Client: Which surface of the target, a DUF218 domain-containing protein from Actinomycetes, does this 63-residue minibinder cover?

The target sequence is: MEAVVVLGFRNPQPTANAINRWRVRAGMRSLATDGARGTRVIFSGGAIGGGAAEARLMADYAKSQLGFDGTLLLEDRSATTWENITRVIPLIEDVDRIKIVSQPAHALKARAYLRRQRPDLAARVVRAEDYRAGEWMAVKPLLALYGLWTLRGIEADERK

The starting binder is: HYSKEELKKAFKLVAFLYIADAVFQSGKLSKKEKEEIINTLIKENSDVVDDQERKDVLDDLNQ

Here is the predicted structure of the unmutated complex.
Amino acid sequence: MEAVVVLGFRNPQPTANAINRWRVRAGMRSLATDGARGTRVIFSGGAIGGGAAEARLMADYAKSQLGFDGTLLLEDRSATTWENITRVIPLIEDVDRIKIVSQPAHALKARAYLRRQRPDLAARVVRAEDYRAGEWMAVKPLLALYGLWTLRGIEADERK
Amino acid sequence: HYSKEELKKAFKLVAFLYIADAVFQSGKLSKKEKEEIINTLIKENSDVVDDQERKDVLDDLNQ
């Protein structure tokens, strides 16, 4: 059994925005790489501004636009990455492998928080099919020099 | 497995998505100005922005 946990990004729009659509697709790519064994997809993230939760918007996109018909669970109450991890743990503690999907810096933070809360589960984390976290740390300072708006969005995820 | 080149392209795509989001959230840009910037960004990043990402970003412009 494997779990793919996709973390949401702020989504004031009424449907999943481009960032959340990209994260859902990264999650779906990670599912296909693991072969035929049962896989559980978890979307995690709460509401912003009284709209639908990030998790709900991502799930709607996955089902309606990507035709996902597998096992899907929602964690739709979290406002912080710490809460994302705390509330997802009951949904993943029975699986053999865990994939955490977001942008690189946010995924690293989530893995660190999982290690703090449940080091035994953190040992089950494997790399998603989206990017290498170590290489992200080397590139992040360069992105800051050339894209203040890019850095602002990434730092918002990191502070979350 | 990601090669070094694939990882660089993935980072470029992430940067494009976050710059586009910042443009959408701007309170100082008109819709026409946002359209012009977004179309320029798509063109300049055509090596990493495929049809799916282009559609998603243009959909955000019109949401």

Consultant: It covers two neighboring areas. Binder helix 1 lies over a largely nonpolar patch that includes target F9, I19, W22, P104 and W149. Binder helix 3 presents acidic side chains to target R21 and R25, and the binder's tail reaches the target loop at Q13 to T15. All structures and binding outcomes here are computed predictions rather than measurements.

Client: The first candidate changes A to K at position 15, where the alanine only grazes target L143 and T150. What happens?

Consultant: The change is predicted to be neutral. The longer lysine rests against target T150, while binder Y18 trades a hydrogen bond with target D157 for one with E158. The start remains the parent sequence, meaning the best so far, on which each candidate is built.

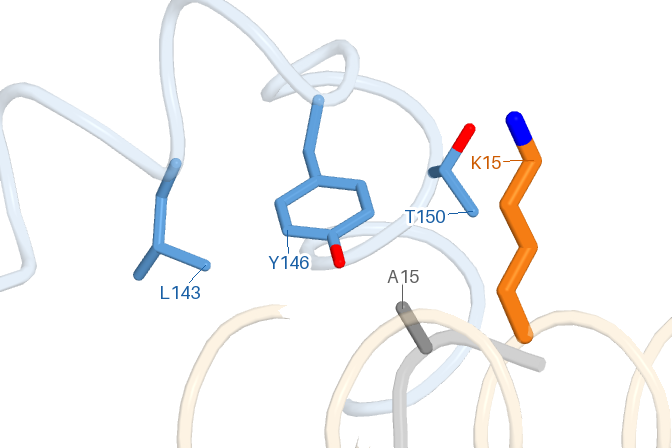
A to K at position 15 near target L143, Y146 and T150, with the old side chain gray, the new one orange and target residues blue. Here and below, any dashes link polar atoms that lie close in one sampled model; the text counts only contacts that most of the models share.

Client: What about D to I at position 21? The aspartate forms a salt bridge with target R10 and touches target I19.

Consultant: That candidate is far inferior by the score, and the model cannot place it reliably. Isoleucine cannot pair with arginine, so losing the salt bridge is the likely cause.

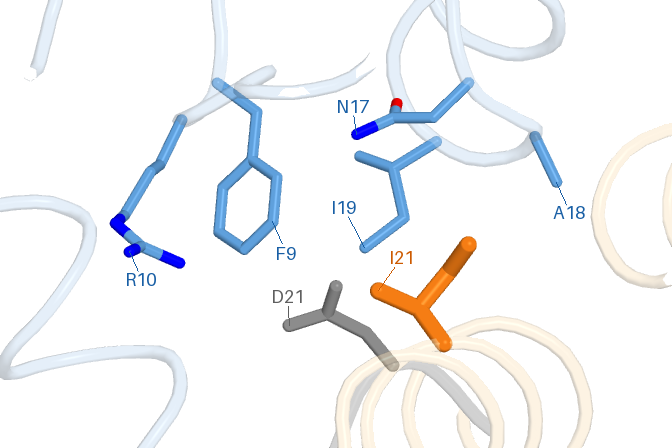
D to I at position 21, with target F9, R10 and I19.

Client: Binder L7 lies against target Y131 and E135. How does L to E at position 7 fare?

Consultant: It comes out about level and is not kept. The glutamate gains a salt bridge to target R132 but sits near target E135, so attraction and repulsion may cancel.

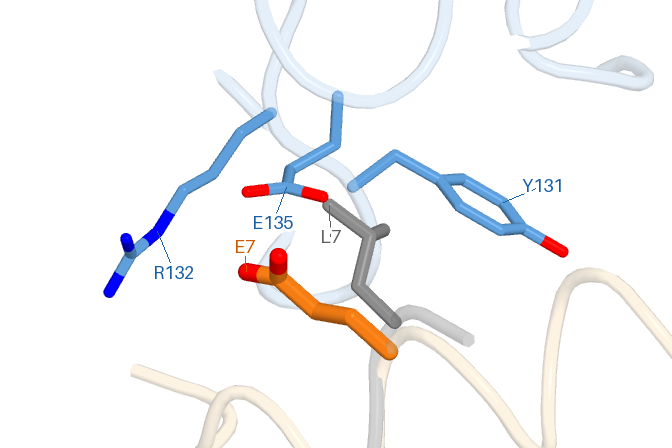
L to E at position 7, beside target Y131, R132 and E135.

Client: And Q to H at position 52, where the glutamine leans on target R25?

Consultant: This candidate is much less likely to bind, by the model, and has no dependable placement. Perhaps a rigid ring fits beside the arginine less well than a flexible chain.

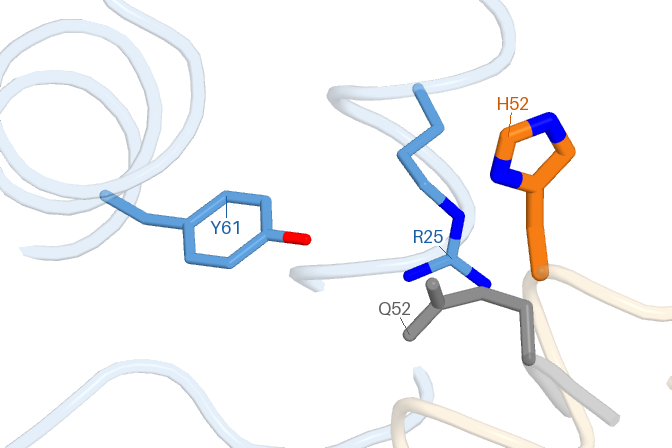
Q to H at position 52, with target R25 and Y61.

Client: Next come V to S at position 14 and A to K at position 15 together. The valine contacts target W22, and the alanine brushes target L143 and T150.

Consultant: The pair comes out ahead in the prediction and becomes the parent sequence. Binder S14 meets target Q103, K15 contacts target Y146 with a backbone hydrogen bond, and binder E53 now touches target W22. Since the lysine alone is neutral, the serine probably matters, by itself or in combination. A small polar side chain may suit the neighboring glutamine.

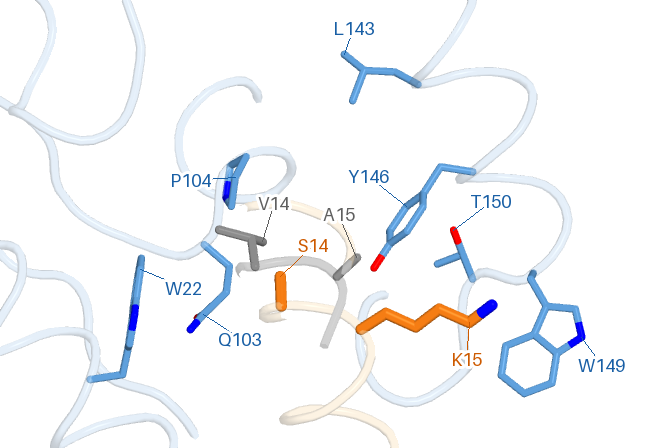
V to S at position 14 and A to K at position 15, with target W22, Q103 and Y146.

Client: Binder D59 has a salt bridge to target R21. What does D to W at position 59 do?

Consultant: It is predicted to diminish binding sharply, and no convincing complex emerges. Tryptophan removes the charge and adds considerable bulk, either of which could be responsible.

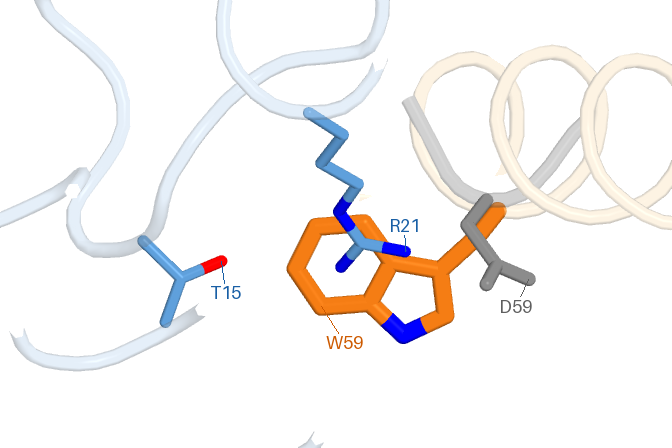
D to W at position 59, overlaid on the parent pose near target T15 and R21.

Client: How about Y to E at position 18 with I to T at position 19? The tyrosine touches target F9, I19, Q103 and I154 and hydrogen bonds to R23 and Q103. The binder's isoleucine has no consistent partner.

Consultant: Together they fall far behind in the prediction, without a reliable pose. Losing the well-connected aromatic ring is the likelier cause, though this candidate cannot separate the two changes.

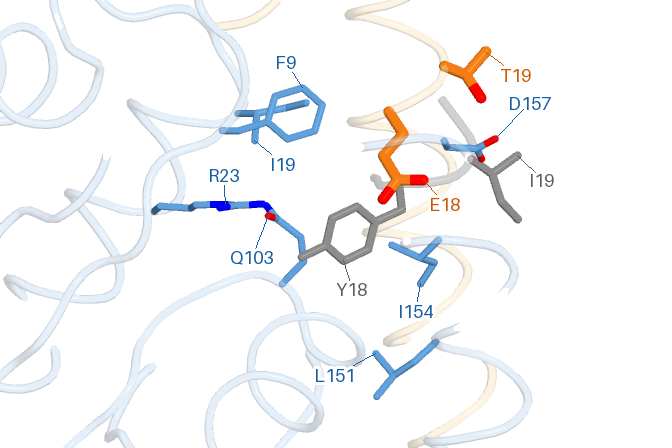
Y to E at position 18 and I to T at position 19, with target F9, I19, R23 and Q103.

Client: Binder H1 only skims target R132 and E135. What follows from H to F at position 1?

Consultant: The change is predicted to be strongly deleterious. The phenylalanine contacts target R111, V126 and R127, the binder shifts, and binder D59 loses its salt bridge to target R21. New contacts at one end may come at the expense of more useful ones elsewhere.

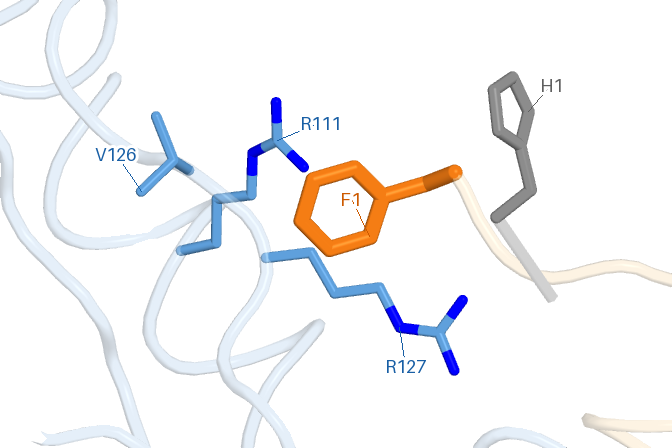
H to F at position 1, with the old binder overlaid on the new pose near target R111, V126 and R127.

Client: Take D to N at position 56. The aspartate touches target A18 and forms salt bridges with target R21 and R25.

Consultant: By the score it is far inferior, and its placement is uncertain. Asparagine is nearly the same size but uncharged, which suggests that the charge is what counts here.

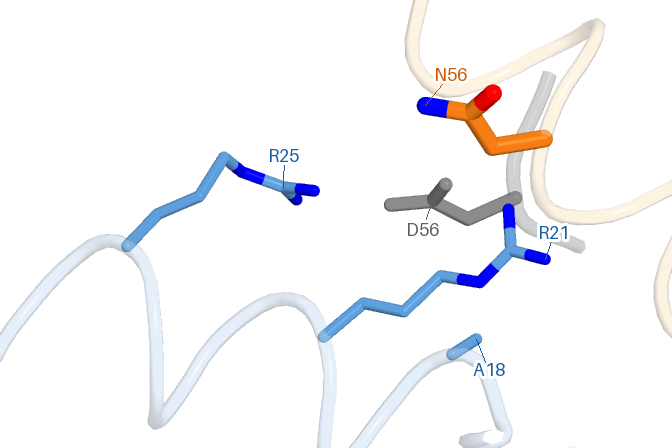
D to N at position 56, overlaid on the parent pose with target A18, R21 and R25.

Client: What of I to T at position 19 alone, where the isoleucine has no stable target contact?

Consultant: This is predicted to be beneficial and joins the parent sequence. The threonine has no stable contact either, so contacts do not explain the gain. The result does point to the glutamate at position 18 as the problem in the earlier pair.

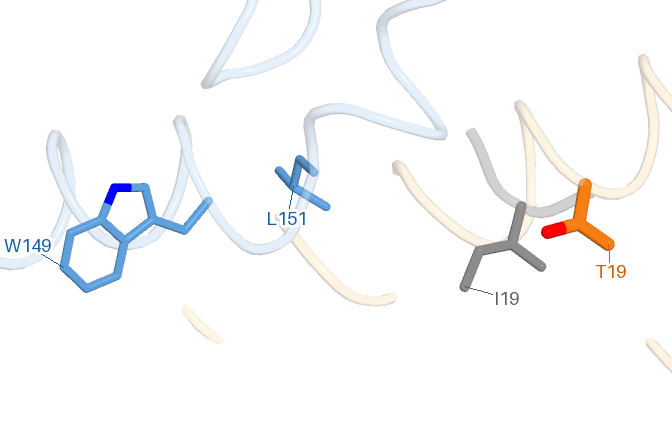
I to T at position 19, with target W149 and L151.

Client: Returning to the aspartate paired with target R21, how does D to E at position 59 compare?

Consultant: It is about as likely to bind, by the model, so the aspartate stays. Glutamate preserves the salt bridge, suggesting that extra length is tolerated when the charge remains.

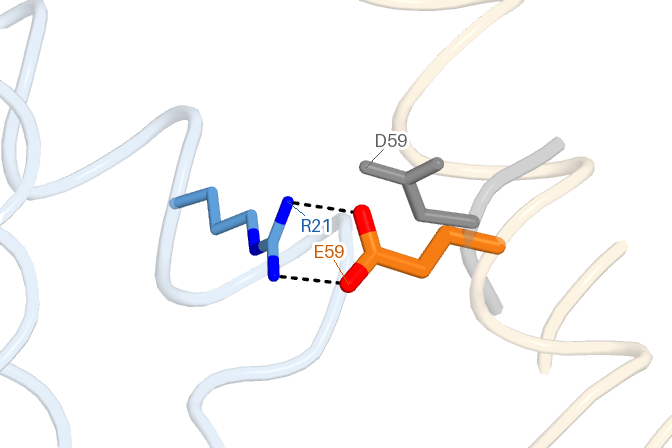
D to E at position 59, beside target R21.

Client: And D to A at position 56, the aspartate that bridges target R21 and R25?

Consultant: That candidate comes out far behind in the prediction. The binder adopts a different pose, with the alanine against target R25. As with asparagine, the missing negative charge is the probable reason.

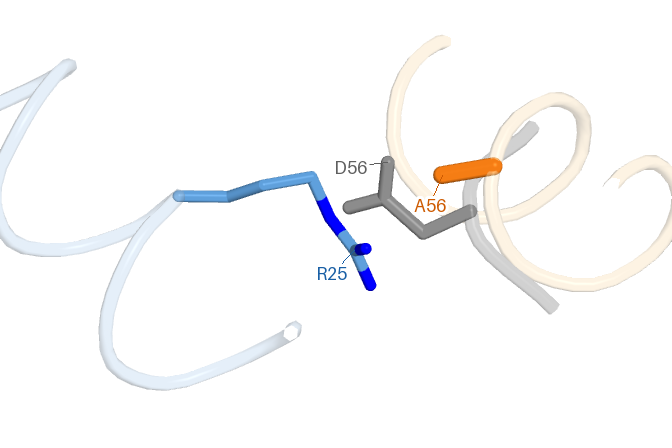
D to A at position 56, with the old binder overlaid on the new pose beside target R25.

Client: Binder E53 touches target W22 and forms a salt bridge with target R25. What about E to K at position 53?

Consultant: Binding is predicted to diminish greatly, and the model settles on no clear arrangement. A positive lysine would plausibly repel the target's arginine.

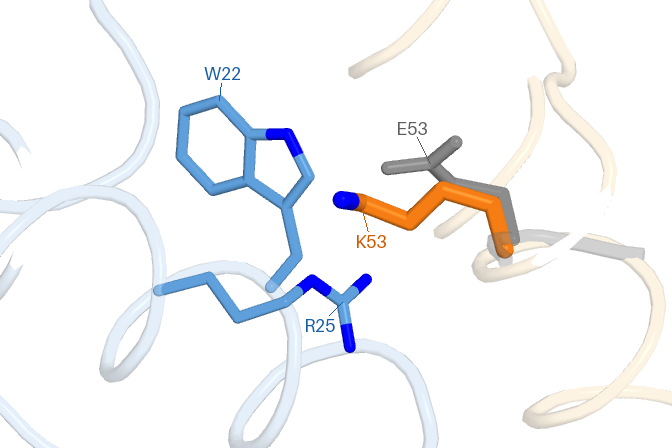
E to K at position 53, overlaid on the parent pose with target W22 and R25.

Client: Suppose that same glutamate, next to target W22 and R25, changes from E to V at position 53?

Consultant: Valine is superior by the score and is carried forward. It makes only glancing contact with those two residues, while binder D60 gains contact with target A18. The salt bridge here appears dispensable, so the trouble with lysine is more likely its positive charge.

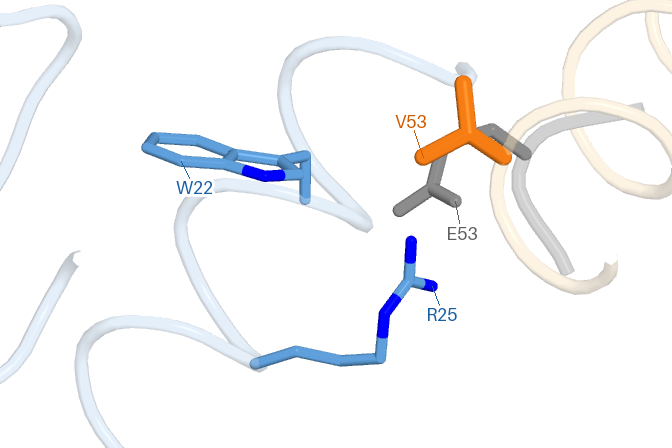
E to V at position 53, with target W22 and R25.

Client: Binder F24 has no regular contact with the target. How does F to V at position 24 do?

Consultant: It is predicted to boost binding and enters the parent sequence. The valine just brushes target Q13, too little to explain the improvement.

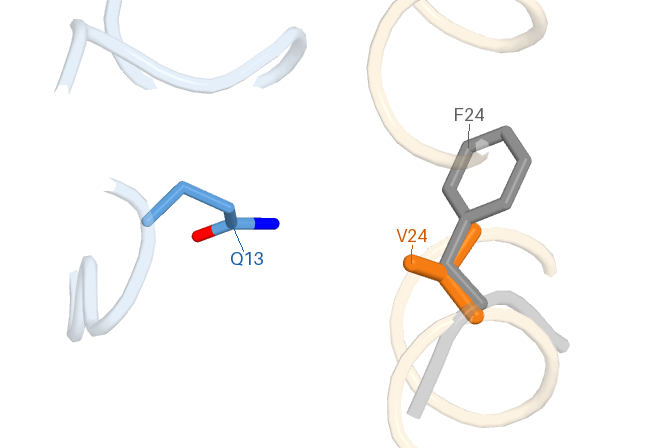
F to V at position 24, near target Q13.

Client: Now K to L at position 15 with Y to M at position 18. In this parent sequence the lysine has no lasting contact, while the tyrosine touches target F9, I19 and Q103 and hydrogen bonds to R23 and E158.

Consultant: The combination is predicted to be highly deleterious. The binder shifts, with the leucine on target Y146 and W149 and the methionine on target F9 and Y146. Methionine lacks tyrosine's ring and hydroxyl, a plausible cause, although neither change is isolated.

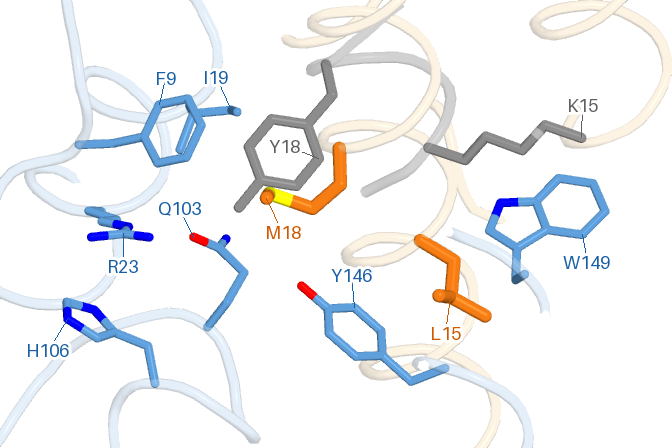
K to L at position 15 and Y to M at position 18, with target F9, R23, Y146 and W149.

Client: Binder L17 nestles against target I19 and W22. What does L to W at position 17 give?

Consultant: A candidate far less likely to bind, by the model. No trustworthy pose results, possibly because the large indole does not fit the space that leucine fills.

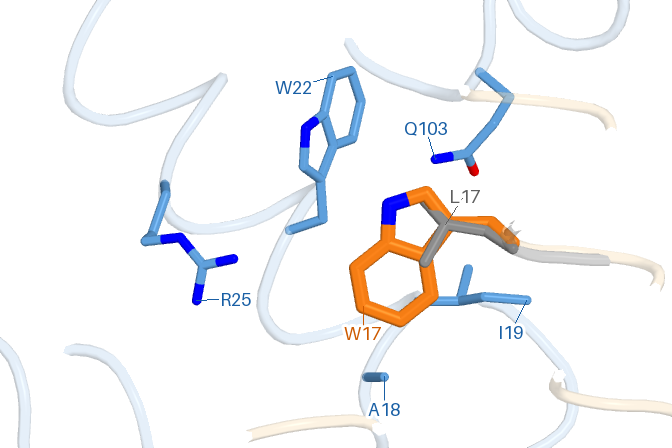
L to W at position 17, overlaid on the parent pose among target A18, I19 and W22.

Client: Consider D to H at position 21 with Q to E at position 52. The aspartate touches target F9 and I19 and pairs with R10, and the glutamine rests on target R25.

Consultant: The prediction puts this pair far behind. In a shifted pose, the histidine still touches target F9 and I19 but lacks the salt bridge, while the glutamate gains one with target R25. Losing the link to target R10 would fit the isoleucine result at position 21, but either change could contribute.

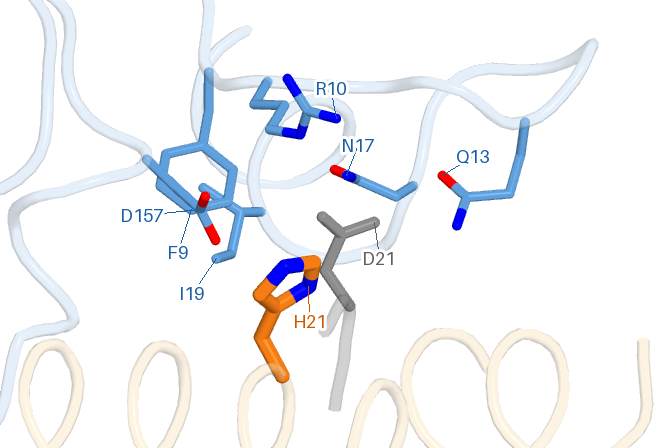
D to H at position 21, with target F9, R10 and I19.

Client: And Y to Q at position 2, where the tyrosine now only grazes target R127 and M137?

Consultant: It is roughly equal by the score, so the tyrosine stays. The glutamine finds no regular partner, and this side chain seems to contribute little.

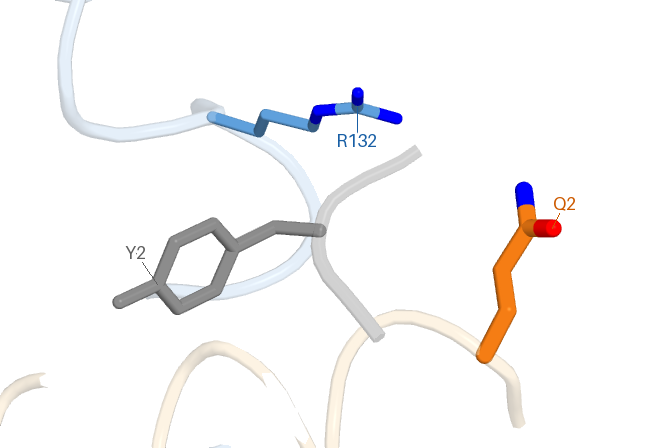
Y to Q at position 2, with the old binder overlaid on the new pose near target R132.

Client: Which candidate is best overall?

Consultant: The one combining V to S at position 14, A to K at position 15, I to T at position 19, F to V at position 24 and E to V at position 53. It is far superior to the start by the score, and its interface is predicted with confidence.

Its sequence is: HYSKEELKKAFKLSKFLYTADAVVQSGKLSKKEKEEIINTLIKENSDVVDDQVRKDVLDDLNQ

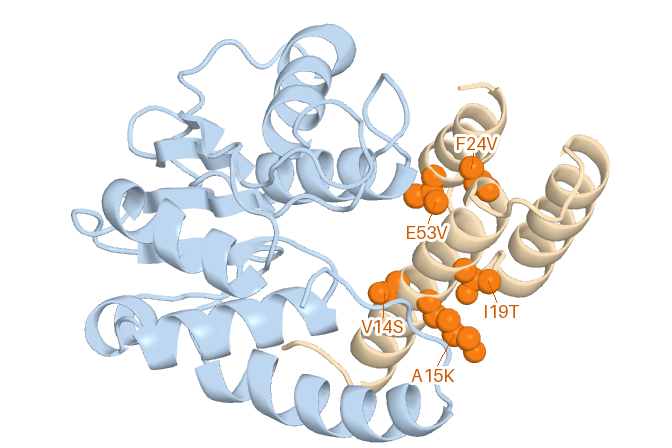
The whole final complex, with the target pale blue, the binder pale orange and side chains that differ from the start as orange spheres.

Client: So what does this target want from a binder?

Consultant: The predictions favor acidic side chains at three binder positions: D21 facing target R10, D56 between target R21 and R25, and either aspartate or glutamate at 59 facing target R21. On helix 1 they favor tyrosine at 18, with its ring on target F9 and I19 and a hydrogen bond to target R23, and leucine at 17 against target W22. Serine at 14 is favored alongside lysine at 15, as are threonine at 19 and valine at 24 and 53, though those three hardly contact the target.

Binder F11 covers target P104, Y146 and W149, while binder D60 and Q63 hydrogen bond to target A18 and T15 respectively, but no candidate varies them.

The predictions argue against removing the three key acids or replacing the tyrosine at 18. They also disfavor tryptophan at 17 or 59, histidine at 52, a positive charge at 53, and phenylalanine at 1, which shifts the binder's modelled pose.